Biochemist: The target is a DUF4186 domain-containing protein: MILTLYSGVMQPKYDTQWVQGMLAKLAKSKFRASFTLSVKDRAYARSKGLDTIDRHAHDMLGTRVGAAFPVKDGKQTPYRGHPVFTAQHATGTCCRTCMERWYGIPKGHELTPDEINHLSAVIMAWIERDMREHPVQAASHEAEQLTLL

The starting nanobody, numbered sequentially along its chain, is: QVQLVESGGGLVQAGDSLRLACAASGITVSDYAIGWFRQAPGKEREYIARIRLYTDSTYYADSVKGRYTISRDNAKNTAYLQMNSLKPEDTANYYCAASRRGYGLDKPSDYDYWGQGTQVTVSS

The two are predicted to dock like this:
Amino acid sequence: MILTLYSGVMQPKYDTQWVQGMLAKLAKSKFRASFTLSVKDRAYARSKGLDTIDRHAHDMLGTRVGAAFPVKDGKQTPYRGHPVFTAQHATGTCCRTCMERWYGIPKGHELTPDEINHLSAVIMAWIERDMREHPVQAASHEAEQLTLL
Amino acid sequence: QVQLVESGGGLVQAGDSLRLACAASGITVSDYAIGWFRQAPGKEREYIARIRLYTDSTYYADSVKGRYTISRDNAKNTAYLQMNSLKPEDTANYYCAASRRGYGLDKPSDYDYWGQGTQVTVSS
């Protein structure tokens, strides 16, 4: 782990290497590594575009799990129905307990914009990798032409 | 004080390629989303492309998709826009911009810092 000085406090350097390192760490967990997007959720992500999905990730982190003490911590992120939901379970961003375990973000404060940006980066990197590893079949020609990877 | 300085503009012919650079000082480009915009005379600034902070994911406007590639070199603290298959319609003043936002970033109002621009002219 690379630490850098930021605002007088030693913190991880949040960059592509940190994001890829988190994905590698999550891949060692059988539970986290078991998740993959459904065909429907991949199609949704391709249709909306990754910029829109990124906005949804920021919104869902802030509104569903961002409170200092979420009402149903551990149970408020669905497993299906949106690519971000599945990605949150795969990346350990589905609840405040998981965020504390995987990212060292303590409970008891509202997630900051920087924290949401860091967590969204991991979520989006996971989604992009899943979509790259599950390319559109030949019969789904239009979605492949929109590949942003 | 933050400075973004574009370079690499010039006069080229249709079909040519050109590489723009955006050299940054006062910020670290890896901590920012970097976007490129262009402005033809009498028109508003048009979003072209951006590279996401933290992940290096890239996003492109439909008008340039497949022809332009955005990248950055963190060691040189510089972002690049590679422009291929240039058309006369690509003639514009090109601007780079930087923001701490993680999403959106397809409007000029989403960016905090701006360069002064570099002119690209594509003749037929």

Structural biologist: Every structure and every effect on binding here is computed by a model, with nothing measured.

Biochemist: Is the nanobody mutant V29S+Y103L worse at binding the target than the starting design?

Structural biologist: Yes, it is predicted to be far worse, with no reliable placement on the target. The binder's V29, in CDR1, has no stable target contact, while its Y103, in CDR3, lies against the target's D54, R55 and H58. Leucine may lack the flat surface this patch needs, but V29S could also disturb its own loop. The starting design remains the running best.

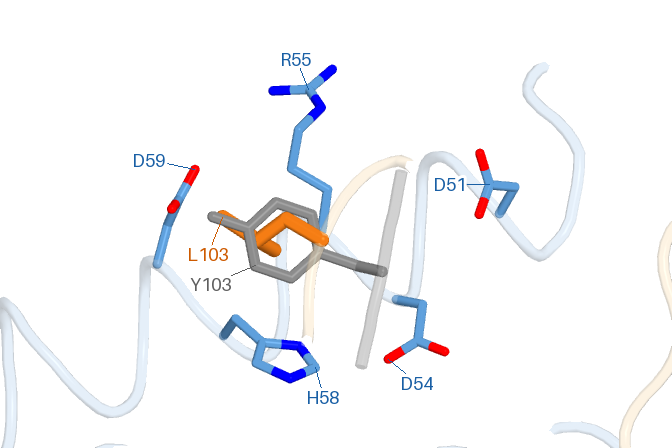
Y103L overlaid on the starting pose near target D54, R55 and H58, with the old side chain gray, the new one orange and target residues blue. In every panel, a dashed line is a polar contact in that particular model; the text goes by what most predictions agree on, which may be fewer bonds.

Biochemist: If Y54W+T55D were built, would it beat the running best?

Structural biologist: Probably not; it is predicted to fall far short, without a dependable pose. In CDR2, the binder's Y54 nestles among target Y14, N117, H118 and A121, and hydrogen bonds to H118 and, backbone to backbone, to T16. The binder's T55 also rests on target A121. Tryptophan may be too bulky, or aspartate unwelcome beside a nonpolar alanine.

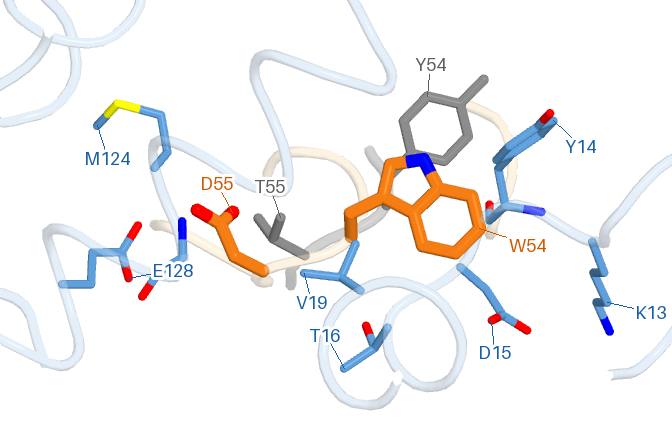
Y54W+T55D overlaid on the earlier pose near target Y14, T16 and V19.

Biochemist: Does D56N improve, impair or maintain binding?

Structural biologist: It likely impairs it severely, as the model can no longer settle on a complex. The binder's D56, in CDR2, hydrogen bonds to target T16. Asparagine is nearly the same size, so I infer that the charge or the pair of acceptor oxygens matters.

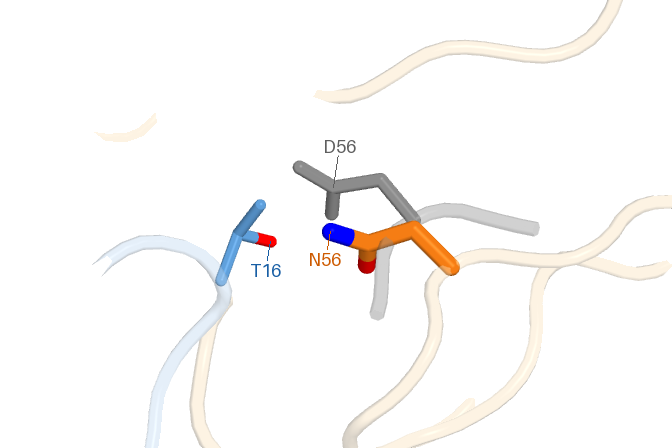
D56N overlaid on the earlier pose beside target T16.

Biochemist: Is R50A+Y54L a worse binder than the running best?

Structural biologist: Yes, much worse in the prediction, and its position is uncertain. Alanine cannot form the salt bridge between the binder's R50, in CDR2, and target D51. Leucine gives up the ring and hydroxyl of the binder's Y54, beside target H118. Either loss could be responsible.

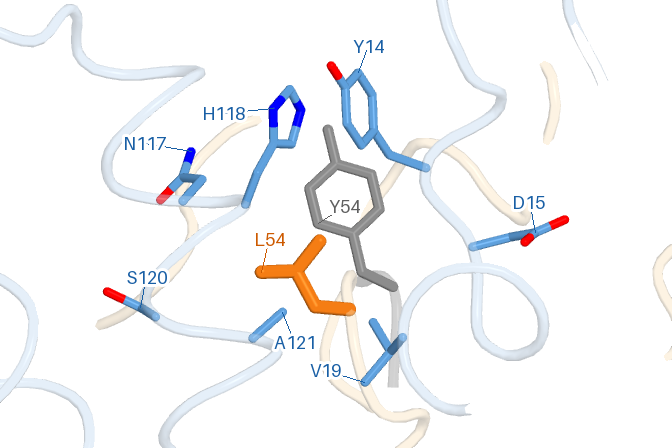
Y54L overlaid on the earlier pose near target Y14, N117, H118 and A121.

Biochemist: Would Y59E beat the running best?

Structural biologist: Probably not; it is expected to trail badly, with no convincing docking. The binder's Y59, in CDR2, leans on target L50 and D51 and hydrogen bonds to target D54. Glutamate removes the ring and brings a negative charge toward two aspartates, which plausibly repel it.

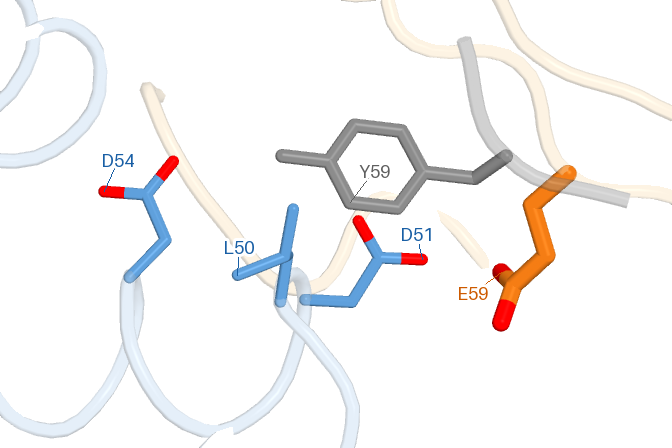
Y59E with target L50, D51 and D54.

Biochemist: What is your estimate for G102P?

Structural biologist: It likely impairs binding heavily, and no trustworthy pose emerges. The binder's G102, in CDR3, only grazes target D54, H58 and N117. Proline adds bulk and restricts the backbone, so the loop may need the room or flexibility glycine allows.

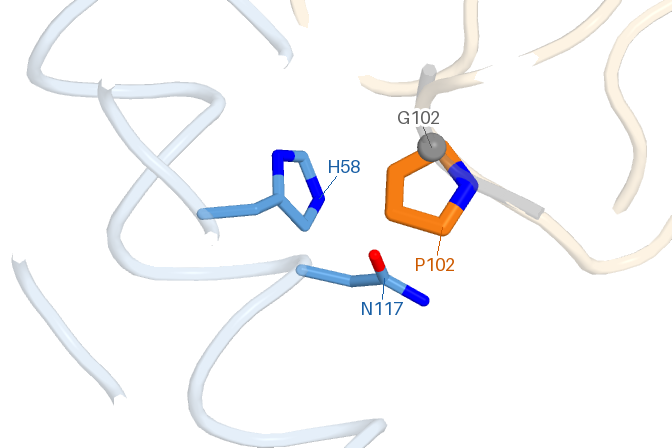
G102P overlaid on the earlier pose near target H58 and N117.

Biochemist: Is R100I worse than the running best?

Structural biologist: Yes, the modelled drop is large, and the binder has no clear placement. Its R100, in CDR3, forms a salt bridge with target D114 and a backbone hydrogen bond to target N117. Isoleucine cannot pair with the aspartate, which suggests that this charge pair helps anchor the loop.

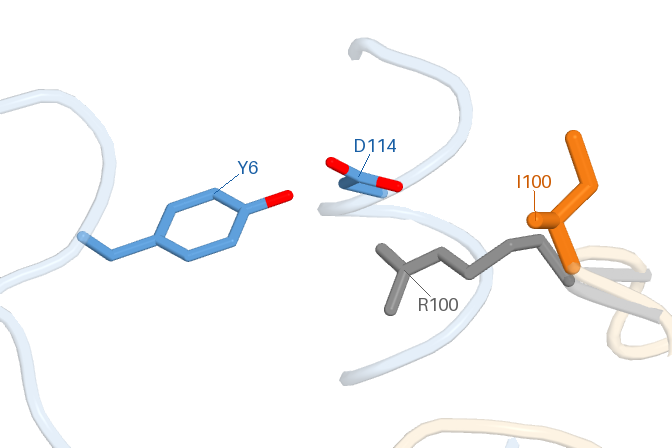
R100I overlaid on the earlier pose near target Y6 and D114.

Biochemist: Suppose G102S were made. Would it come out ahead?

Structural biologist: Probably not; the prediction puts it far behind, with an unreliable pose. Serine is small and much less restrictive than proline, so even a modest side chain seems unwelcome near target H58 and N117. The glycine's faint contacts don't explain so large an effect.

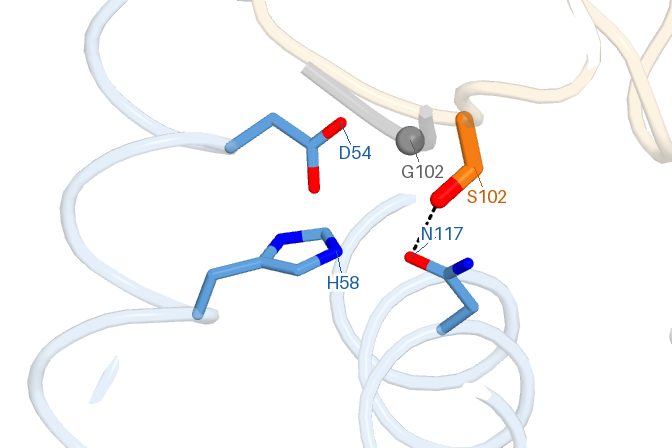
G102S with target D54, H58 and N117.

Biochemist: And does G102H improve, impair or maintain binding?

Structural biologist: It likely impairs it greatly, again leaving the complex undefined. Histidine could in principle stack with target H58, but it fares like proline and serine. The common thread may be a tight space, or a backbone shape that only glycine adopts easily.

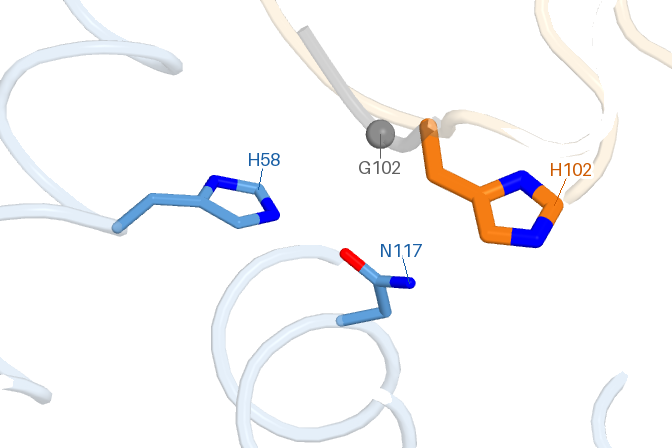
G102H with target H58 and N117.

Biochemist: Is Y103F worse at binding than the running best?

Structural biologist: No, it is predicted to be better, and it becomes the running best. The binder's F103 covers the same target residues as the tyrosine: D54, R55 and H58. The hydroxyl appears dispensable, and a ring suits the flat faces of arginine and histidine, though these unchanged contacts don't account for the gain.

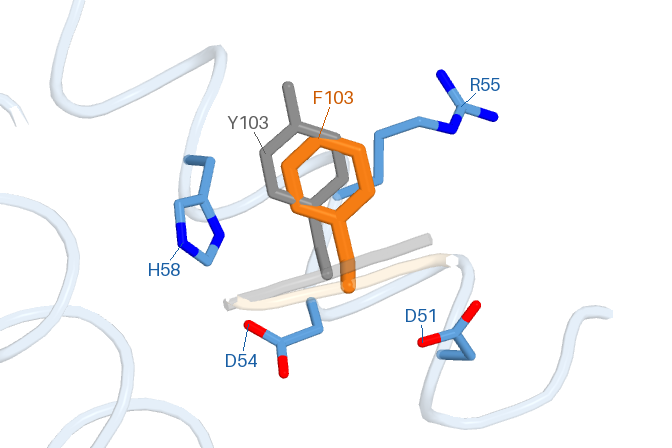
Y103F with target D51, D54, R55 and H58.

Biochemist: With F103 in place, would D56E+F103N beat the running best?

Structural biologist: Probably not; it is computed to be far weaker and cannot be placed with confidence. The binder's D56 now sits against target T16, with both side-chain and backbone hydrogen bonds. Glutamate keeps the charge but may overreach, while asparagine takes the ring away from target R55 and H58. I can't separate the two effects.

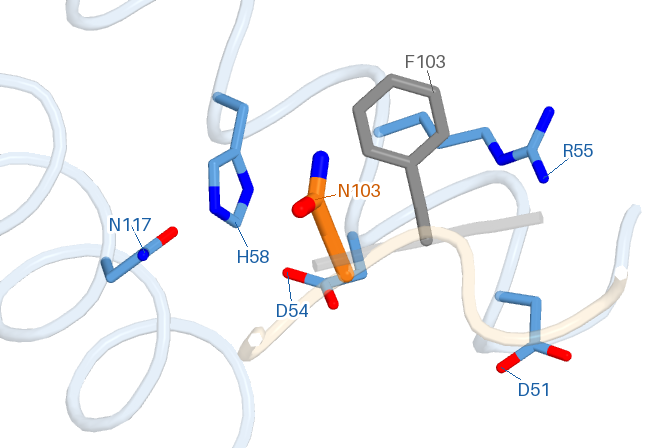
F103N with target D54, R55 and H58.

Biochemist: How do you expect R52H+D56F to affect binding?

Structural biologist: It likely impairs it sharply, with no settled pose. The binder's R52, in CDR2, forms a salt bridge with target D54, hydrogen bonds to target S120 and touches target A121. Histidine is shorter and mostly neutral, and phenylalanine at binder position 56 has no side-chain hydrogen bond to offer target T16. Both could contribute.

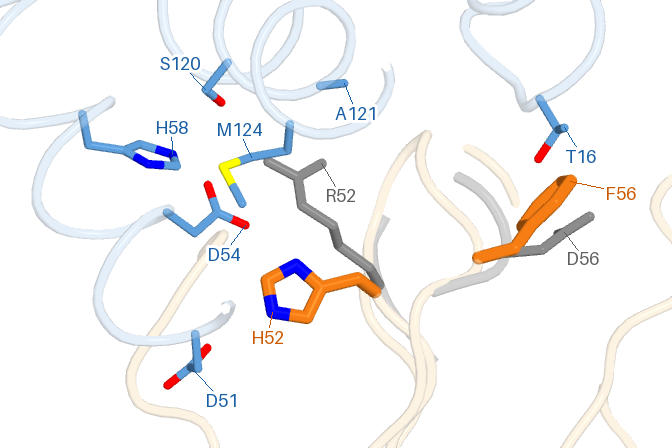
R52H+D56F overlaid on the earlier pose near target T16, D54, S120 and A121.

Biochemist: Is D31S+S57N worse than the running best?

Structural biologist: Yes, by a wide predicted margin, and the model is unsure where it sits. The binder's D31, in CDR1, just brushes target Y14, while its S57, in CDR2, hydrogen bonds to target E128. Asparagine can donate a hydrogen bond too, so these contacts offer no clear explanation.

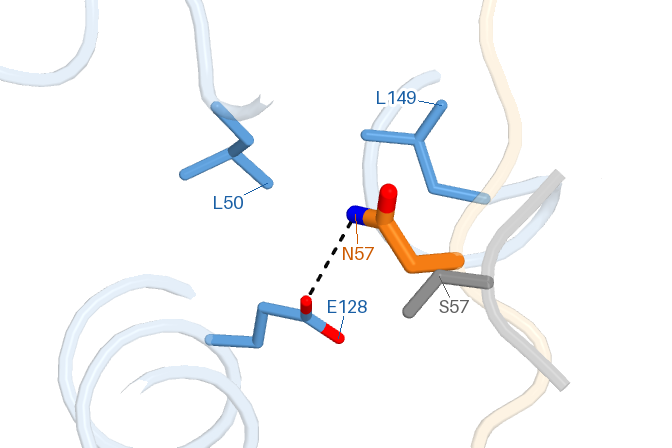
S57N with target L50, E128 and L149.

Biochemist: If S30L+T55S were built, would it outdo the running best?

Structural biologist: Probably not; it is predicted to fall well short, although it still docks. In CDR1, the binder's S30 only skims target K13, Y14 and D15, whereas L30 presses against D15. Without threonine's methyl group, the binder's S55 makes only glancing contact with target T16, V19 and A121. The binder's Y54 loses its hydrogen bonds to target T16 and H118, and its R100 loses the one to target N117. One new contact seems poor compensation for a loosened network.

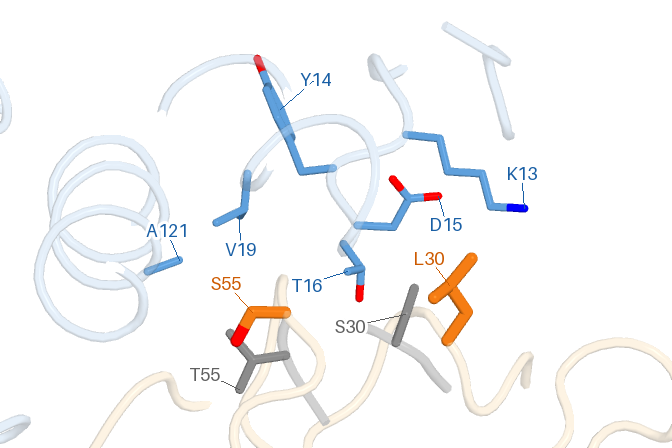
S30L+T55S with target Y14, D15, T16 and A121.

Biochemist: Does Y54D+Y59E improve, impair or maintain binding?

Structural biologist: It likely impairs it drastically, with no credible complex. The binder loses one ring from beside target Y14, N117 and H118, and another from target D51, while gaining two negative charges near an acidic surface. Y59E alone was already damaging in the model, so this says little about Y54D.

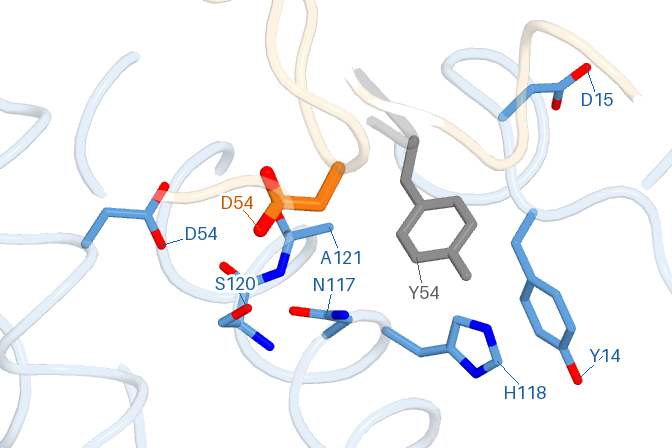
Y54D overlaid on the earlier pose near target Y14, N117 and H118.

Biochemist: Is D56W+R100L a worse binder than the running best?

Structural biologist: Yes, far worse by prediction, and its pose is undetermined. Hydrophobic side chains replace the binder's polar partners for target T16 and D114. That fits the results of D56N and R100I, which suggest that both positions depend on specific polar chemistry.

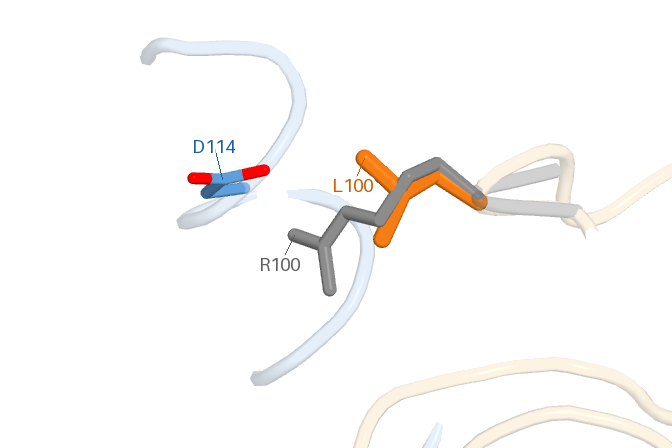
R100L overlaid on the earlier pose beside target D114.

Biochemist: Would S57W+F103W beat the running best?

Structural biologist: Most likely, yes; it is predicted to bind better and becomes the running best. The binder's W57 trades serine's hydrogen bond to target E128 for packing across target L50, M124 and E128, while its W103 keeps a ring over target D54, R55 and H58. The binder's Y54 gains another backbone hydrogen bond to target T16, as its D56 loses one, and its R52 lets go of target S120 and A121. Covering the nonpolar leucine and methionine is a plausible benefit, but neither tryptophan is tested alone.

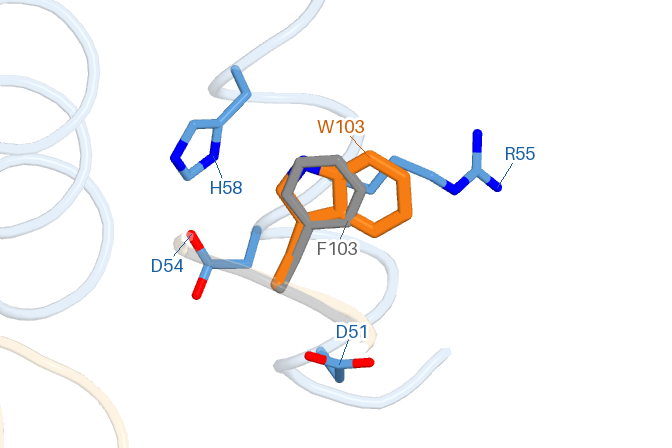
F103W with target D51, D54, R55 and H58.

Biochemist: Starting from both tryptophans, what is your estimate for Y54S+D56S?

Structural biologist: It likely impairs binding greatly, and the pose becomes unreliable. Serine is probably too small to fill the space that the binder's Y54 occupies among target Y14, N117, H118 and A121. The other serine removes the binder's carboxylate beside target T16. The running best stands.

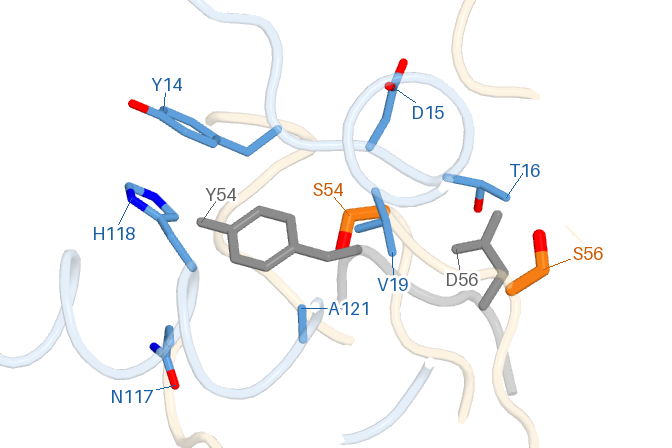
Y54S+D56S overlaid on the earlier pose near target Y14, T16, H118 and A121.

Biochemist: Which design is best overall?

Structural biologist: The one carrying S57W+Y103W, with position 103 passing through phenylalanine on the way. It has a confidently modelled interface and is predicted to bind far better than the starting design. Its sequence is: QVQLVESGGGLVQAGDSLRLACAASGITVSDYAIGWFRQAPGKEREYIARIRLYTDWTYYADSVKGRYTISRDNAKNTAYLQMNSLKPEDTANYYCAASRRGWGLDKPSDYDYWGQGTQVTVSS

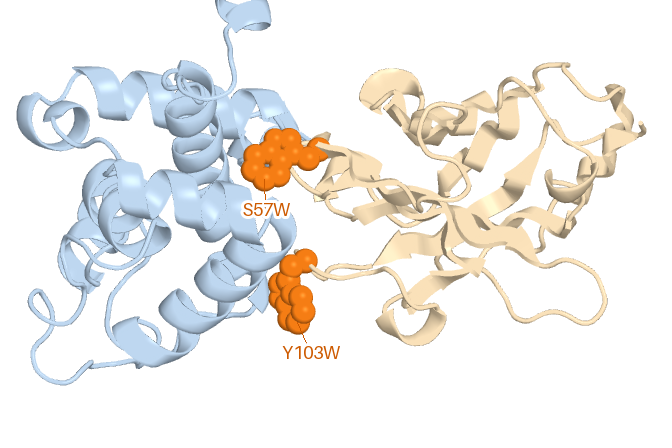
The final complex, with the target pale blue, the binder pale orange and the side chains changed by S57W+Y103W as orange spheres.

Biochemist: What does this target want from a binder?

Structural biologist: The predictions favor an interface carried by CDR2 and CDR3, with positive charges facing the target's aspartates. The binder's R50, R52 and R100 pair with target D51, D54 and D114, respectively, and R100 is the one supported by a single mutation.

They also favor aromatic side chains: Y54 beside target Y14, N117 and H118, Y59 against target D51, and a ring at binder position 103 over target R55 and H58. Phenylalanine beats tyrosine there, and tryptophan does well together with W57, which covers target L50 and M124. The binder's L53 and T55 add packing on target N117 and A121, and its G104 backbone hydrogen bonds to target D51. Every mutant replacing Y54 does badly, though each carries a second mutation.

Finally, the predictions favor keeping the binder's D56 for target T16, and its G102 despite how little it touches. They argue against a side chain at binder position 102, an acid at 59, a hydrophobic replacement at 100, and even the conservative swap to asparagine at 56.